# Side-chain swaps in a minibinder against a PadR-family regulator

The site on this target, a putative transcriptional regulator of the PadR family, poses a problem of mixed chemistry. Aromatic rings and a proline offer nonpolar surface, but they lie among glutamates and arginines whose charges are costly to shield from water. A binder has to cover the former while accommodating the latter.

Target sequence: MGMNDRGESLSPAGALPLLILRVLQSESLHGYAIAQRIHLLSREVLAVEEGLLYPTLQKMLRKGWVEAEWGISETNRKVRFYRLTRPGRAHLDQELASYGRITKAIQEVLRTA

Starting design, a 66-residue minibinder: MSEKEVIEIVKKFLESIKRNGDDGLTAEELFDLAIDYVNSVFDNDASDEELKEIVESELIKFLEEQ

Here is the predicted structure of the unmutated complex.
Amino acid sequence: MGMNDRGESLSPAGALPLLILRVLQSESLHGYAIAQRIHLLSREVLAVEEGLLYPTLQKMLRKGWVEAEWGISETNRKVRFYRLTRPGRAHLDQELASYGRITKAIQEVLRTA
Amino acid sequence: MSEKEVIEIVKKFLESIKRNGDDGLTAEELFDLAIDYVNSVFDNDASDEELKEIVESELIKFLEEQ
């Protein structure tokens, strides 16, 4: 089963890598800022625990979808900034296309049923 | 922010890792993530060495409990 399998890939935990890649499209962010961005953009529906967020980021580092660099936060502390890689961007584009197709299909069933 | 508060934040982070299931993170990976997390969530006065010592101590306890 891959990210192209429909319903199961759309669980909240399964969607986290997609959301991370999406918020990193425009800028590099440190981990806590990524969680804050997801929370804000979801209108406070998605609150990602640090214990899910950070291991997910580490797995994405291992996969080469993101890379990290130590930098200085807005509070002048040394934190890891994450940025999208070329492979990560390719994965994001593929998953966005698949997700959109599946979501529209589900919405059509729910709307017309 | 006091040393006591930093210790509690590290403990909270490691407990959150345990609660959410570990995907085979190495001790080195957990150490870096904990440093990153503590520095991300609080403006603290701990020196880099103080933070490393606290995280190392709490991580050793955490790993021994596994």

All structures and binding effects described here are computed, not measured.

In the starting design, the binder's first helix lies along target residues Glu49 to Pro55. Its second helix runs from the target's Gln58 and Arg62 across Tyr54, Trp70 and Tyr32, and the following loop meets target Arg77. Each mutant is built on the best design so far and compared with it, and its swaps are carried forward only if predicted binding improves.

## The first helix and the loop after it

N20H is predicted to leave the complex with the target unchanged. The binder's Asn20 hydrogen-bonds to target Glu49 and rests against Gly51 and Leu52. Histidine does the same and adds packing on Glu49, so it appears to be an equivalent polar partner.

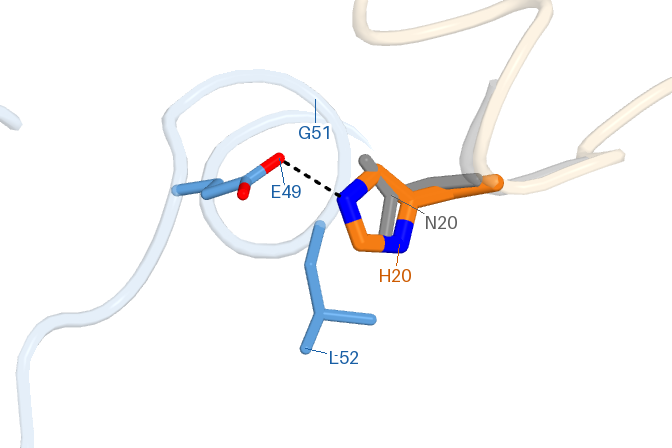
N20H beside target Glu49, Gly51 and Leu52, with the old side chain in gray, the new one in orange and target residues in blue. The close-ups each come from a single predicted structure, whose polar contacts are dashed; the text goes by what most predictions agree on, which may be fewer bonds.

For K12E + L25A, the predicted effect on binding is unfavorable. Binder position 12 only grazes target Glu50 with either charge. Leu25, in the binder's loop, covers target Pro55 and Gln58, whereas alanine merely brushes Arg62. Lost nonpolar contact is a likely cause, although a contribution from the charge reversal cannot be excluded.

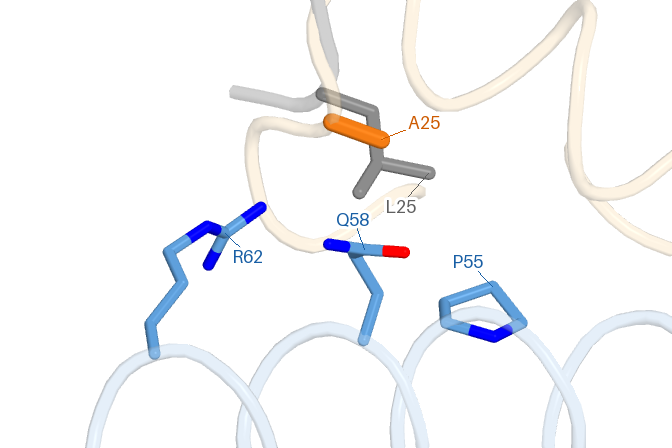
L25A with target Pro55, Gln58 and Arg62.

N20H + E29D is expected to leave the interaction with the target as it is. Here the binder's His20 lies against target Glu49, Gly51 and Leu52 without the hydrogen bond. On the second helix, Asp29 preserves the glutamate's hydrogen bond to target Gln58 and its salt bridge with Arg62, despite being a methylene shorter.

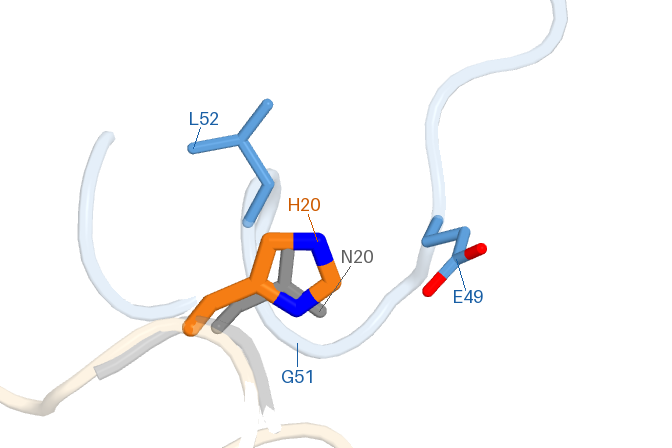
N20H with target Glu49, Gly51 and Leu52.

After N20Y + E29D, modelled binding moves neither up nor down. The binder's Tyr20 hydrogen-bonds to target Glu49 and packs against Glu49, Gly51 and Leu52, so there is room for a large ring. Asp29 keeps target Gln58 but loses the salt bridge with Arg62, at no evident net cost.

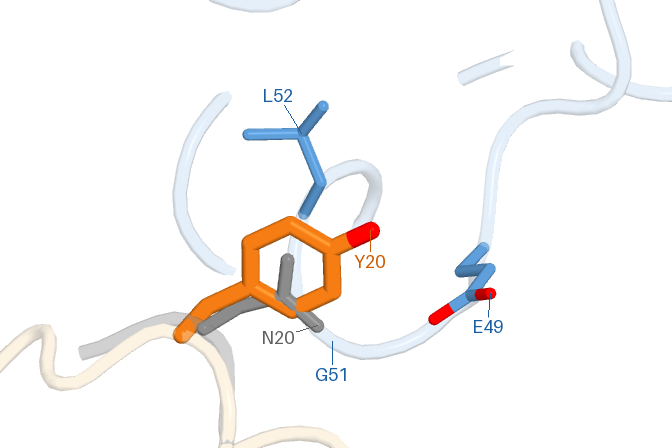
N20Y with target Glu49, Gly51 and Leu52.

## The second helix and the Arg77 edge

Y37W + N39W is predicted to destabilize the complex severely. On the binder's second helix, Trp37 retains the tyrosine's contacts with target Glu50 and Tyr54 and adds Tyr32. Trp39 lies against target Trp70 and Lys78 but gives up the asparagine's hydrogen bonds to Arg77 and the Lys78 backbone. Binder Asn44 and Ala46 also lose hydrogen bonds to Arg77. The added bulk may disrupt this polar edge, though neither swap is tested alone.

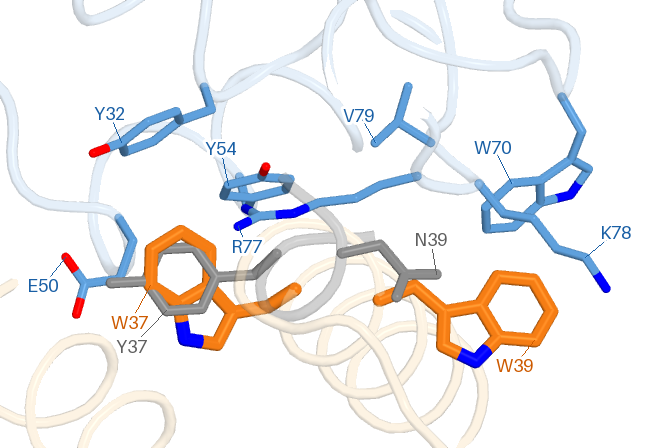
Y37W + N39W among target Tyr32, Glu50, Tyr54, Trp70, Arg77 and Lys78.

For N44G, the computed verdict on binding is favorable. The binder's loop residue Asn44 hydrogen-bonds to target Arg77 through both backbone and side chain, and glycine keeps only the backbone bond. Binder Asn39 also loses its hydrogen bond to Arg77, while Asp36 gains contact with target Tyr54. These contacts do not readily explain the gain; glycine may let the loop turn with less strain. This mutant becomes the best design so far, and Gly44 is carried forward.

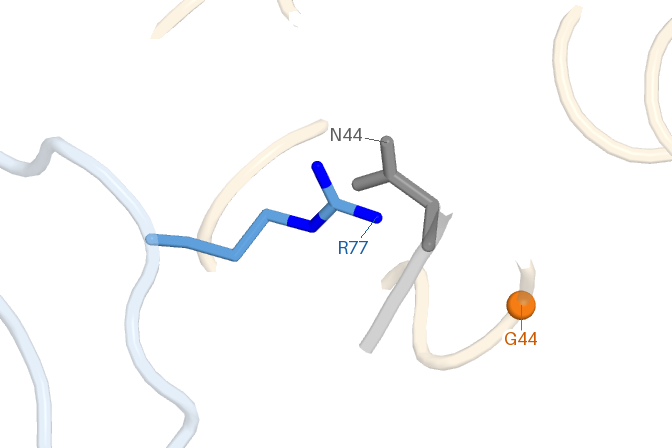
N44G next to target Arg77.

E29H + L51E is expected to weaken the interaction with the target. The binder's His29 still hydrogen-bonds to target Gln58 but forms no salt bridge with Arg62. On the binder's third helix, Glu51 gains a salt bridge with target Arg77, which leucine hardly reaches. Because N20Y + E29D tolerates loss of the Arg62 bridge, that loss alone is a weak explanation. Replacing a leucine that may support the binder's own fold is another possibility.

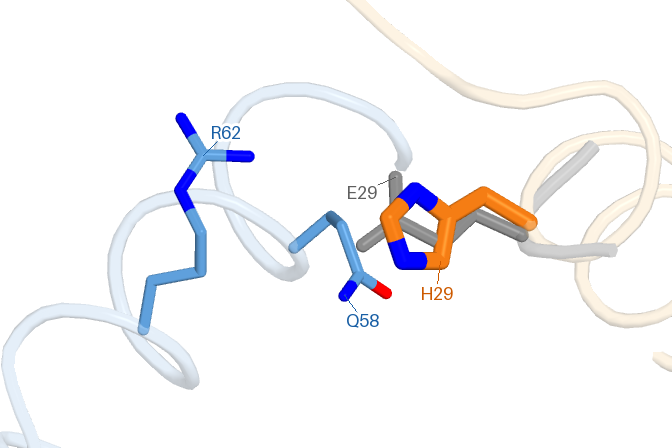
E29H with target Gln58 and Arg62.

## The acidic patch and the surface around Tyr54

With N20Q, modelled binding holds level. Glutamine reproduces the hydrogen bond from binder position 20 to target Glu49, along with the contacts to Gly51 and Leu52. The same amide on a longer arm seems to do the same job.

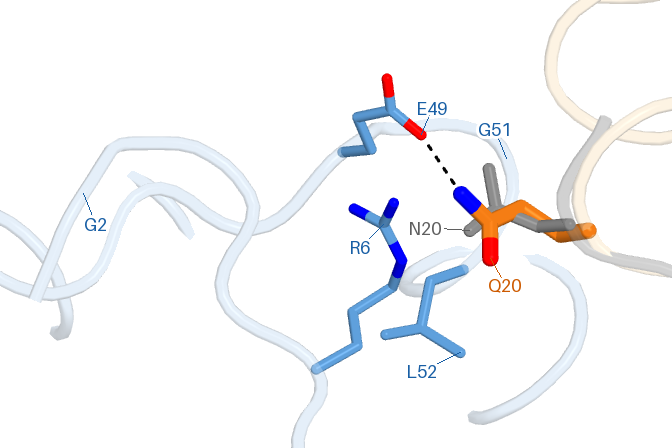
N20Q with target Glu49, Gly51 and Leu52.

S16E + E29D leaves the predicted stability of the complex about the same. The binder's Ser16 hydrogen-bonds to the backbone of target Gly51. Glutamate bonds to the backbone of both Glu50 and Gly51, but brings its charge close to the target's Glu49 and Glu50, so attraction and repulsion may cancel. Binder Asp29 keeps the salt bridge with target Arg62 and loses the hydrogen bond to Gln58.

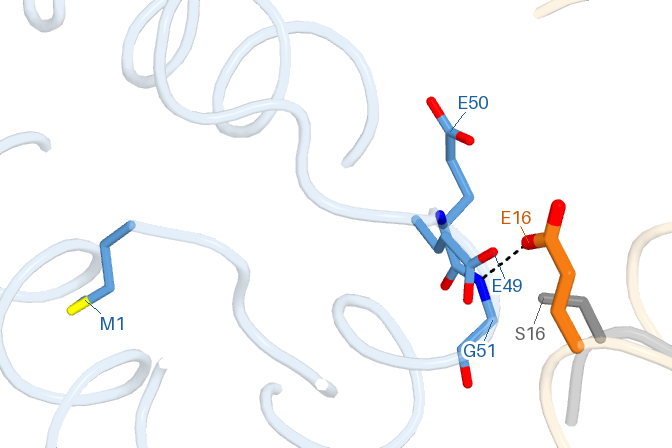
S16E with target Glu49, Glu50 and Gly51.

The predicted effect of Y37N + A46Q on binding is strongly unfavorable. The binder's Tyr37 spans target Glu50 and Tyr54, whereas asparagine reaches only Tyr54. Binder Ser16 and Asp36 also lose their packing on target Glu50 and Trp70, respectively. Since Gln46 retains the alanine's backbone hydrogen bond to target Arg77, the missing ring is the likelier cause, though the two swaps are not separated.

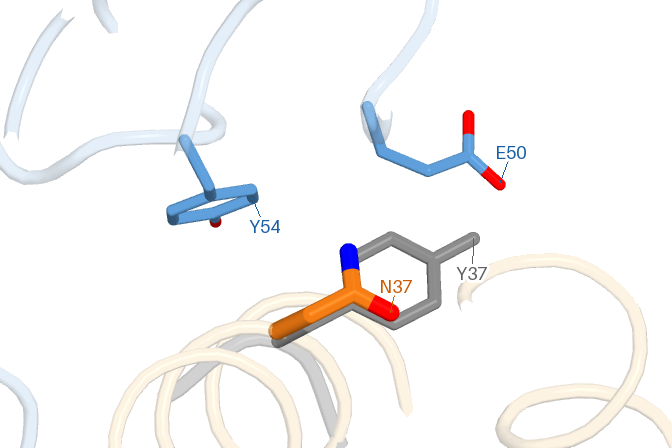
Y37N with target Glu50 and Tyr54.

Y37F is expected neither to strengthen nor to weaken the interaction. The binder's Phe37 stays against target Glu50 and Tyr54 and also meets Tyr32. This single swap suggests that the hydroxyl is dispensable and that a six-membered ring supplies what the position needs.

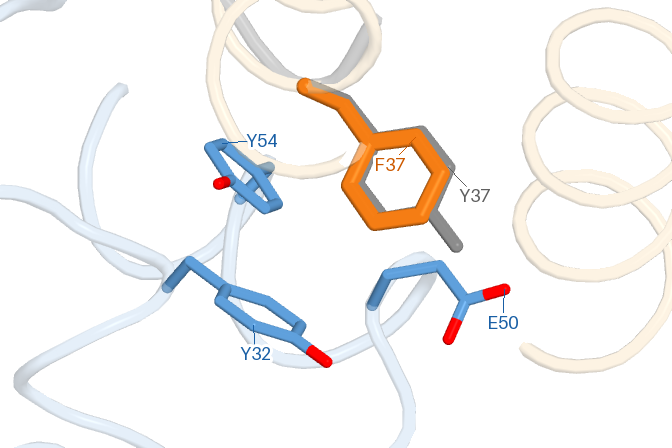
Y37F with target Tyr32, Glu50 and Tyr54.

After L25F, modelled binding moves downward. Phenylalanine in the binder's loop keeps the leucine's contacts with target Pro55 and Gln58 and extends to Lys59 and Arg62. The wider contact does not itself explain the decline, but a rigid ring may fit poorly among these long polar side chains. Together with the mutant containing L25A, this points to a preference for a medium-sized aliphatic residue.

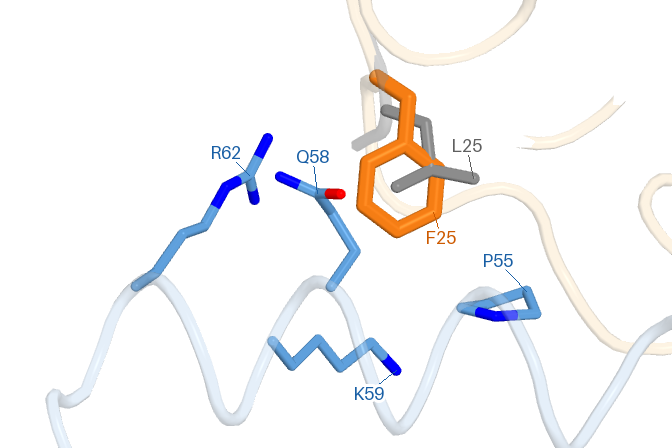
L25F with target Pro55, Gln58, Lys59 and Arg62.

R19E + D32E is predicted to leave the complex about as stable as before. Reversing the charge of binder Arg19 removes its salt bridge with target Glu49 and leaves no lasting contact. The binder's Asp32 only skims target Trp70, while the longer glutamate forms a salt bridge with Arg80. One ion pair may offset the other, or both may contribute little.

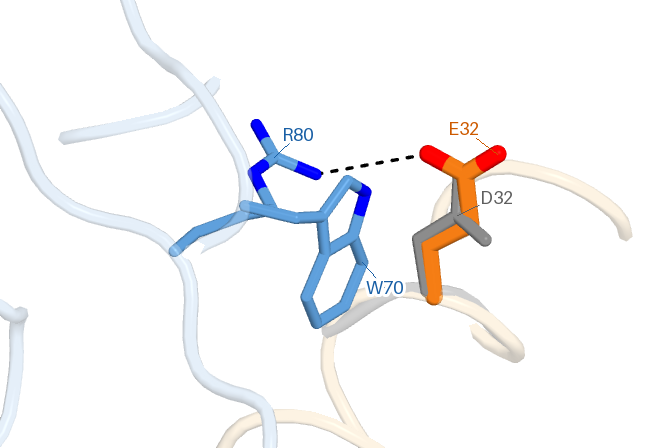
D32E with target Trp70 and Arg80.

For I17S + L51D, the computed effect on binding is highly unfavorable. Ile17, on the binder's first helix, sits against target Gly51 and Pro55, which serine scarcely reaches. Binder Asp51 gains a salt bridge with target Arg77, while binder Asp23 loses one with Lys59. Uncovering the glycine and proline is plausibly costly. However, both mutants with an acid at binder position 51 fare worse, so the loss cannot be assigned to I17S alone.

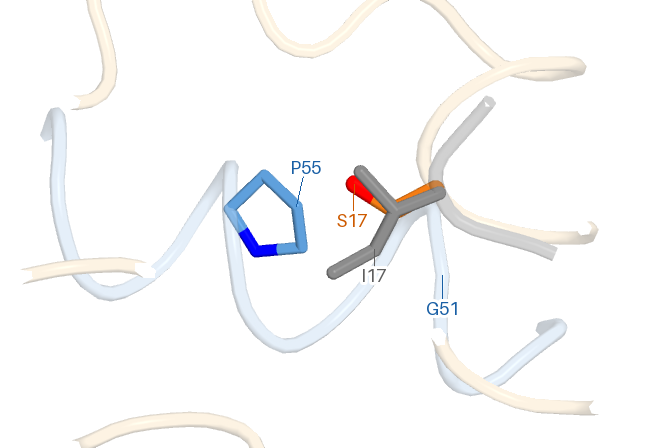
I17S with target Gly51 and Pro55.

## The aromatic center and its borders

L33F + D36S is expected to strengthen the interaction with the target. On the binder's second helix, Leu33 contacts target Tyr54, and phenylalanine covers both Tyr54 and Gln58. Ser36 gives up the aspartate's packing on target Tyr54 and Arg80 but keeps the Trp70 contact and the hydrogen bond to the Arg80 backbone. Binder Tyr37 gains a hydrogen bond to target Glu50. A broader ring and the removal of a charge from an aromatic surface could each help, and their shares are unresolved. Both swaps join Gly44 in the best design so far.

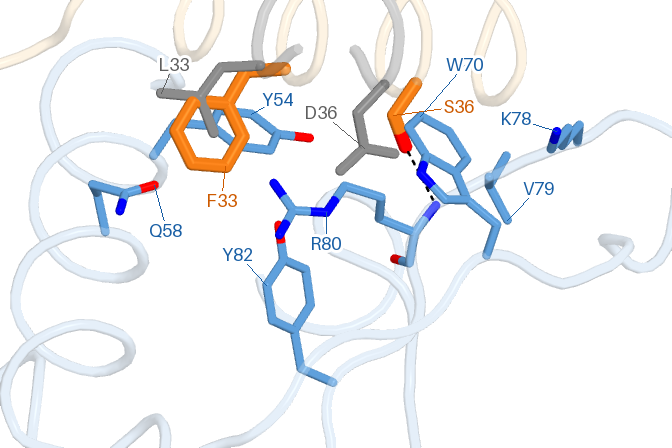
L33F + D36S with target Tyr54, Gln58, Trp70 and Arg80.

With F13I, modelled binding falls sharply. The binder's Phe13 lies against target Glu50 and Tyr54, but isoleucine leaves Tyr54 and only grazes Glu50. Contacts shift along the first helix as well: binder Ser16 loses its hydrogen bond to the target's Gly51 backbone, Ile17 its packing on Gly51, and Arg19 its salt bridge with Glu49. The ring apparently helps seat this helix in a way that a shorter, branched side chain cannot.

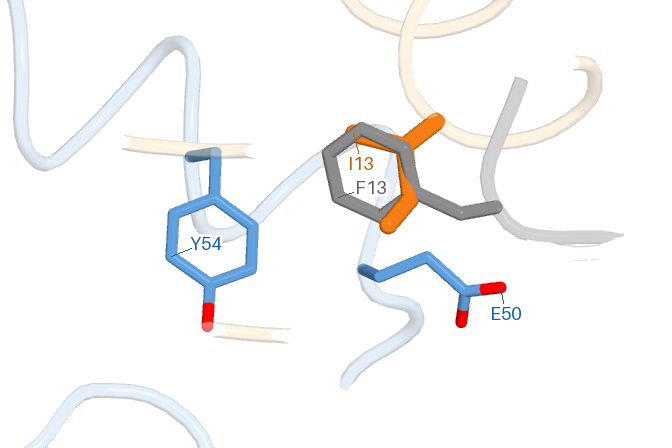
F13I with target Glu50 and Tyr54.

E29D + A46I leaves the complex essentially unchanged in the prediction. The binder's Asp29 still touches target Gln58, but without the hydrogen bond or the salt bridge to Arg62. Binder Ile46 loses the backbone hydrogen bond to target Arg77 and makes only glancing contact. These peripheral polar interactions appear to contribute little on balance.

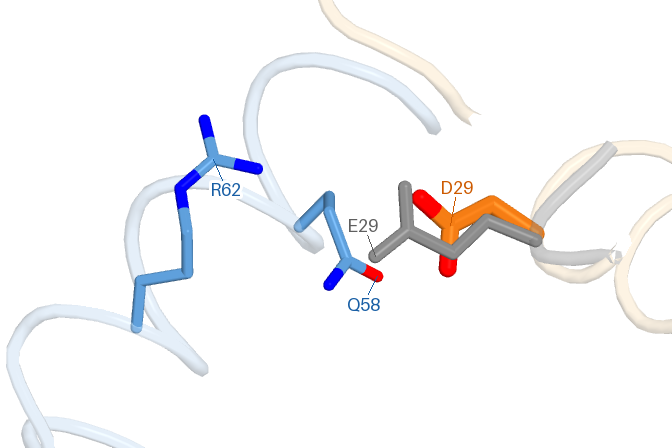
E29D with target Gln58 and Arg62.

## What the target asks of a binder

The best design overall carries L33F + D36S + N44G. It is predicted to bind better than the starting design, and its interface is modelled with confidence.

Final sequence: MSEKEVIEIVKKFLESIKRNGDDGLTAEELFDFAISYVNSVFDGDASDEELKEIVESELIKFLEEQ

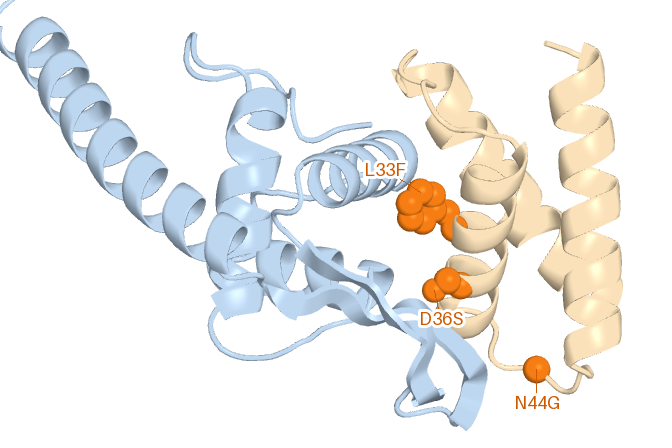
The whole final complex, with the target in pale blue, the binder in pale orange and the side chains that differ from the start as orange spheres.

The predictions favor a nonpolar core over the target's Glu50 to Pro55 stretch. On the binder, this means phenylalanine at 13, tyrosine or phenylalanine at 37, leucine at 25 and probably isoleucine at 17. They also favor phenylalanine at 33 paired with serine at 36, facing target Tyr54 and Trp70, and glycine at 44, whose backbone binds target Arg77.

The polar rim is more permissive. Binder position 20 accepts asparagine, glutamine, histidine or tyrosine beside target Glu49, and position 29 accepts either acid, although none of these alternatives brings a predicted gain. Nor does any swap that forms a new salt bridge with target Arg77 or Arg80 appear in an improved mutant.

The predictions argue against shrinking the core side chains or placing phenylalanine at binder position 25. On evidence from double swaps only, they also disfavor tryptophans at 37 and 39 together and an acid in place of binder Leu51. Overall, they favor well-fitted nonpolar coverage around the target's Tyr54 over additional charge pairing at the edges.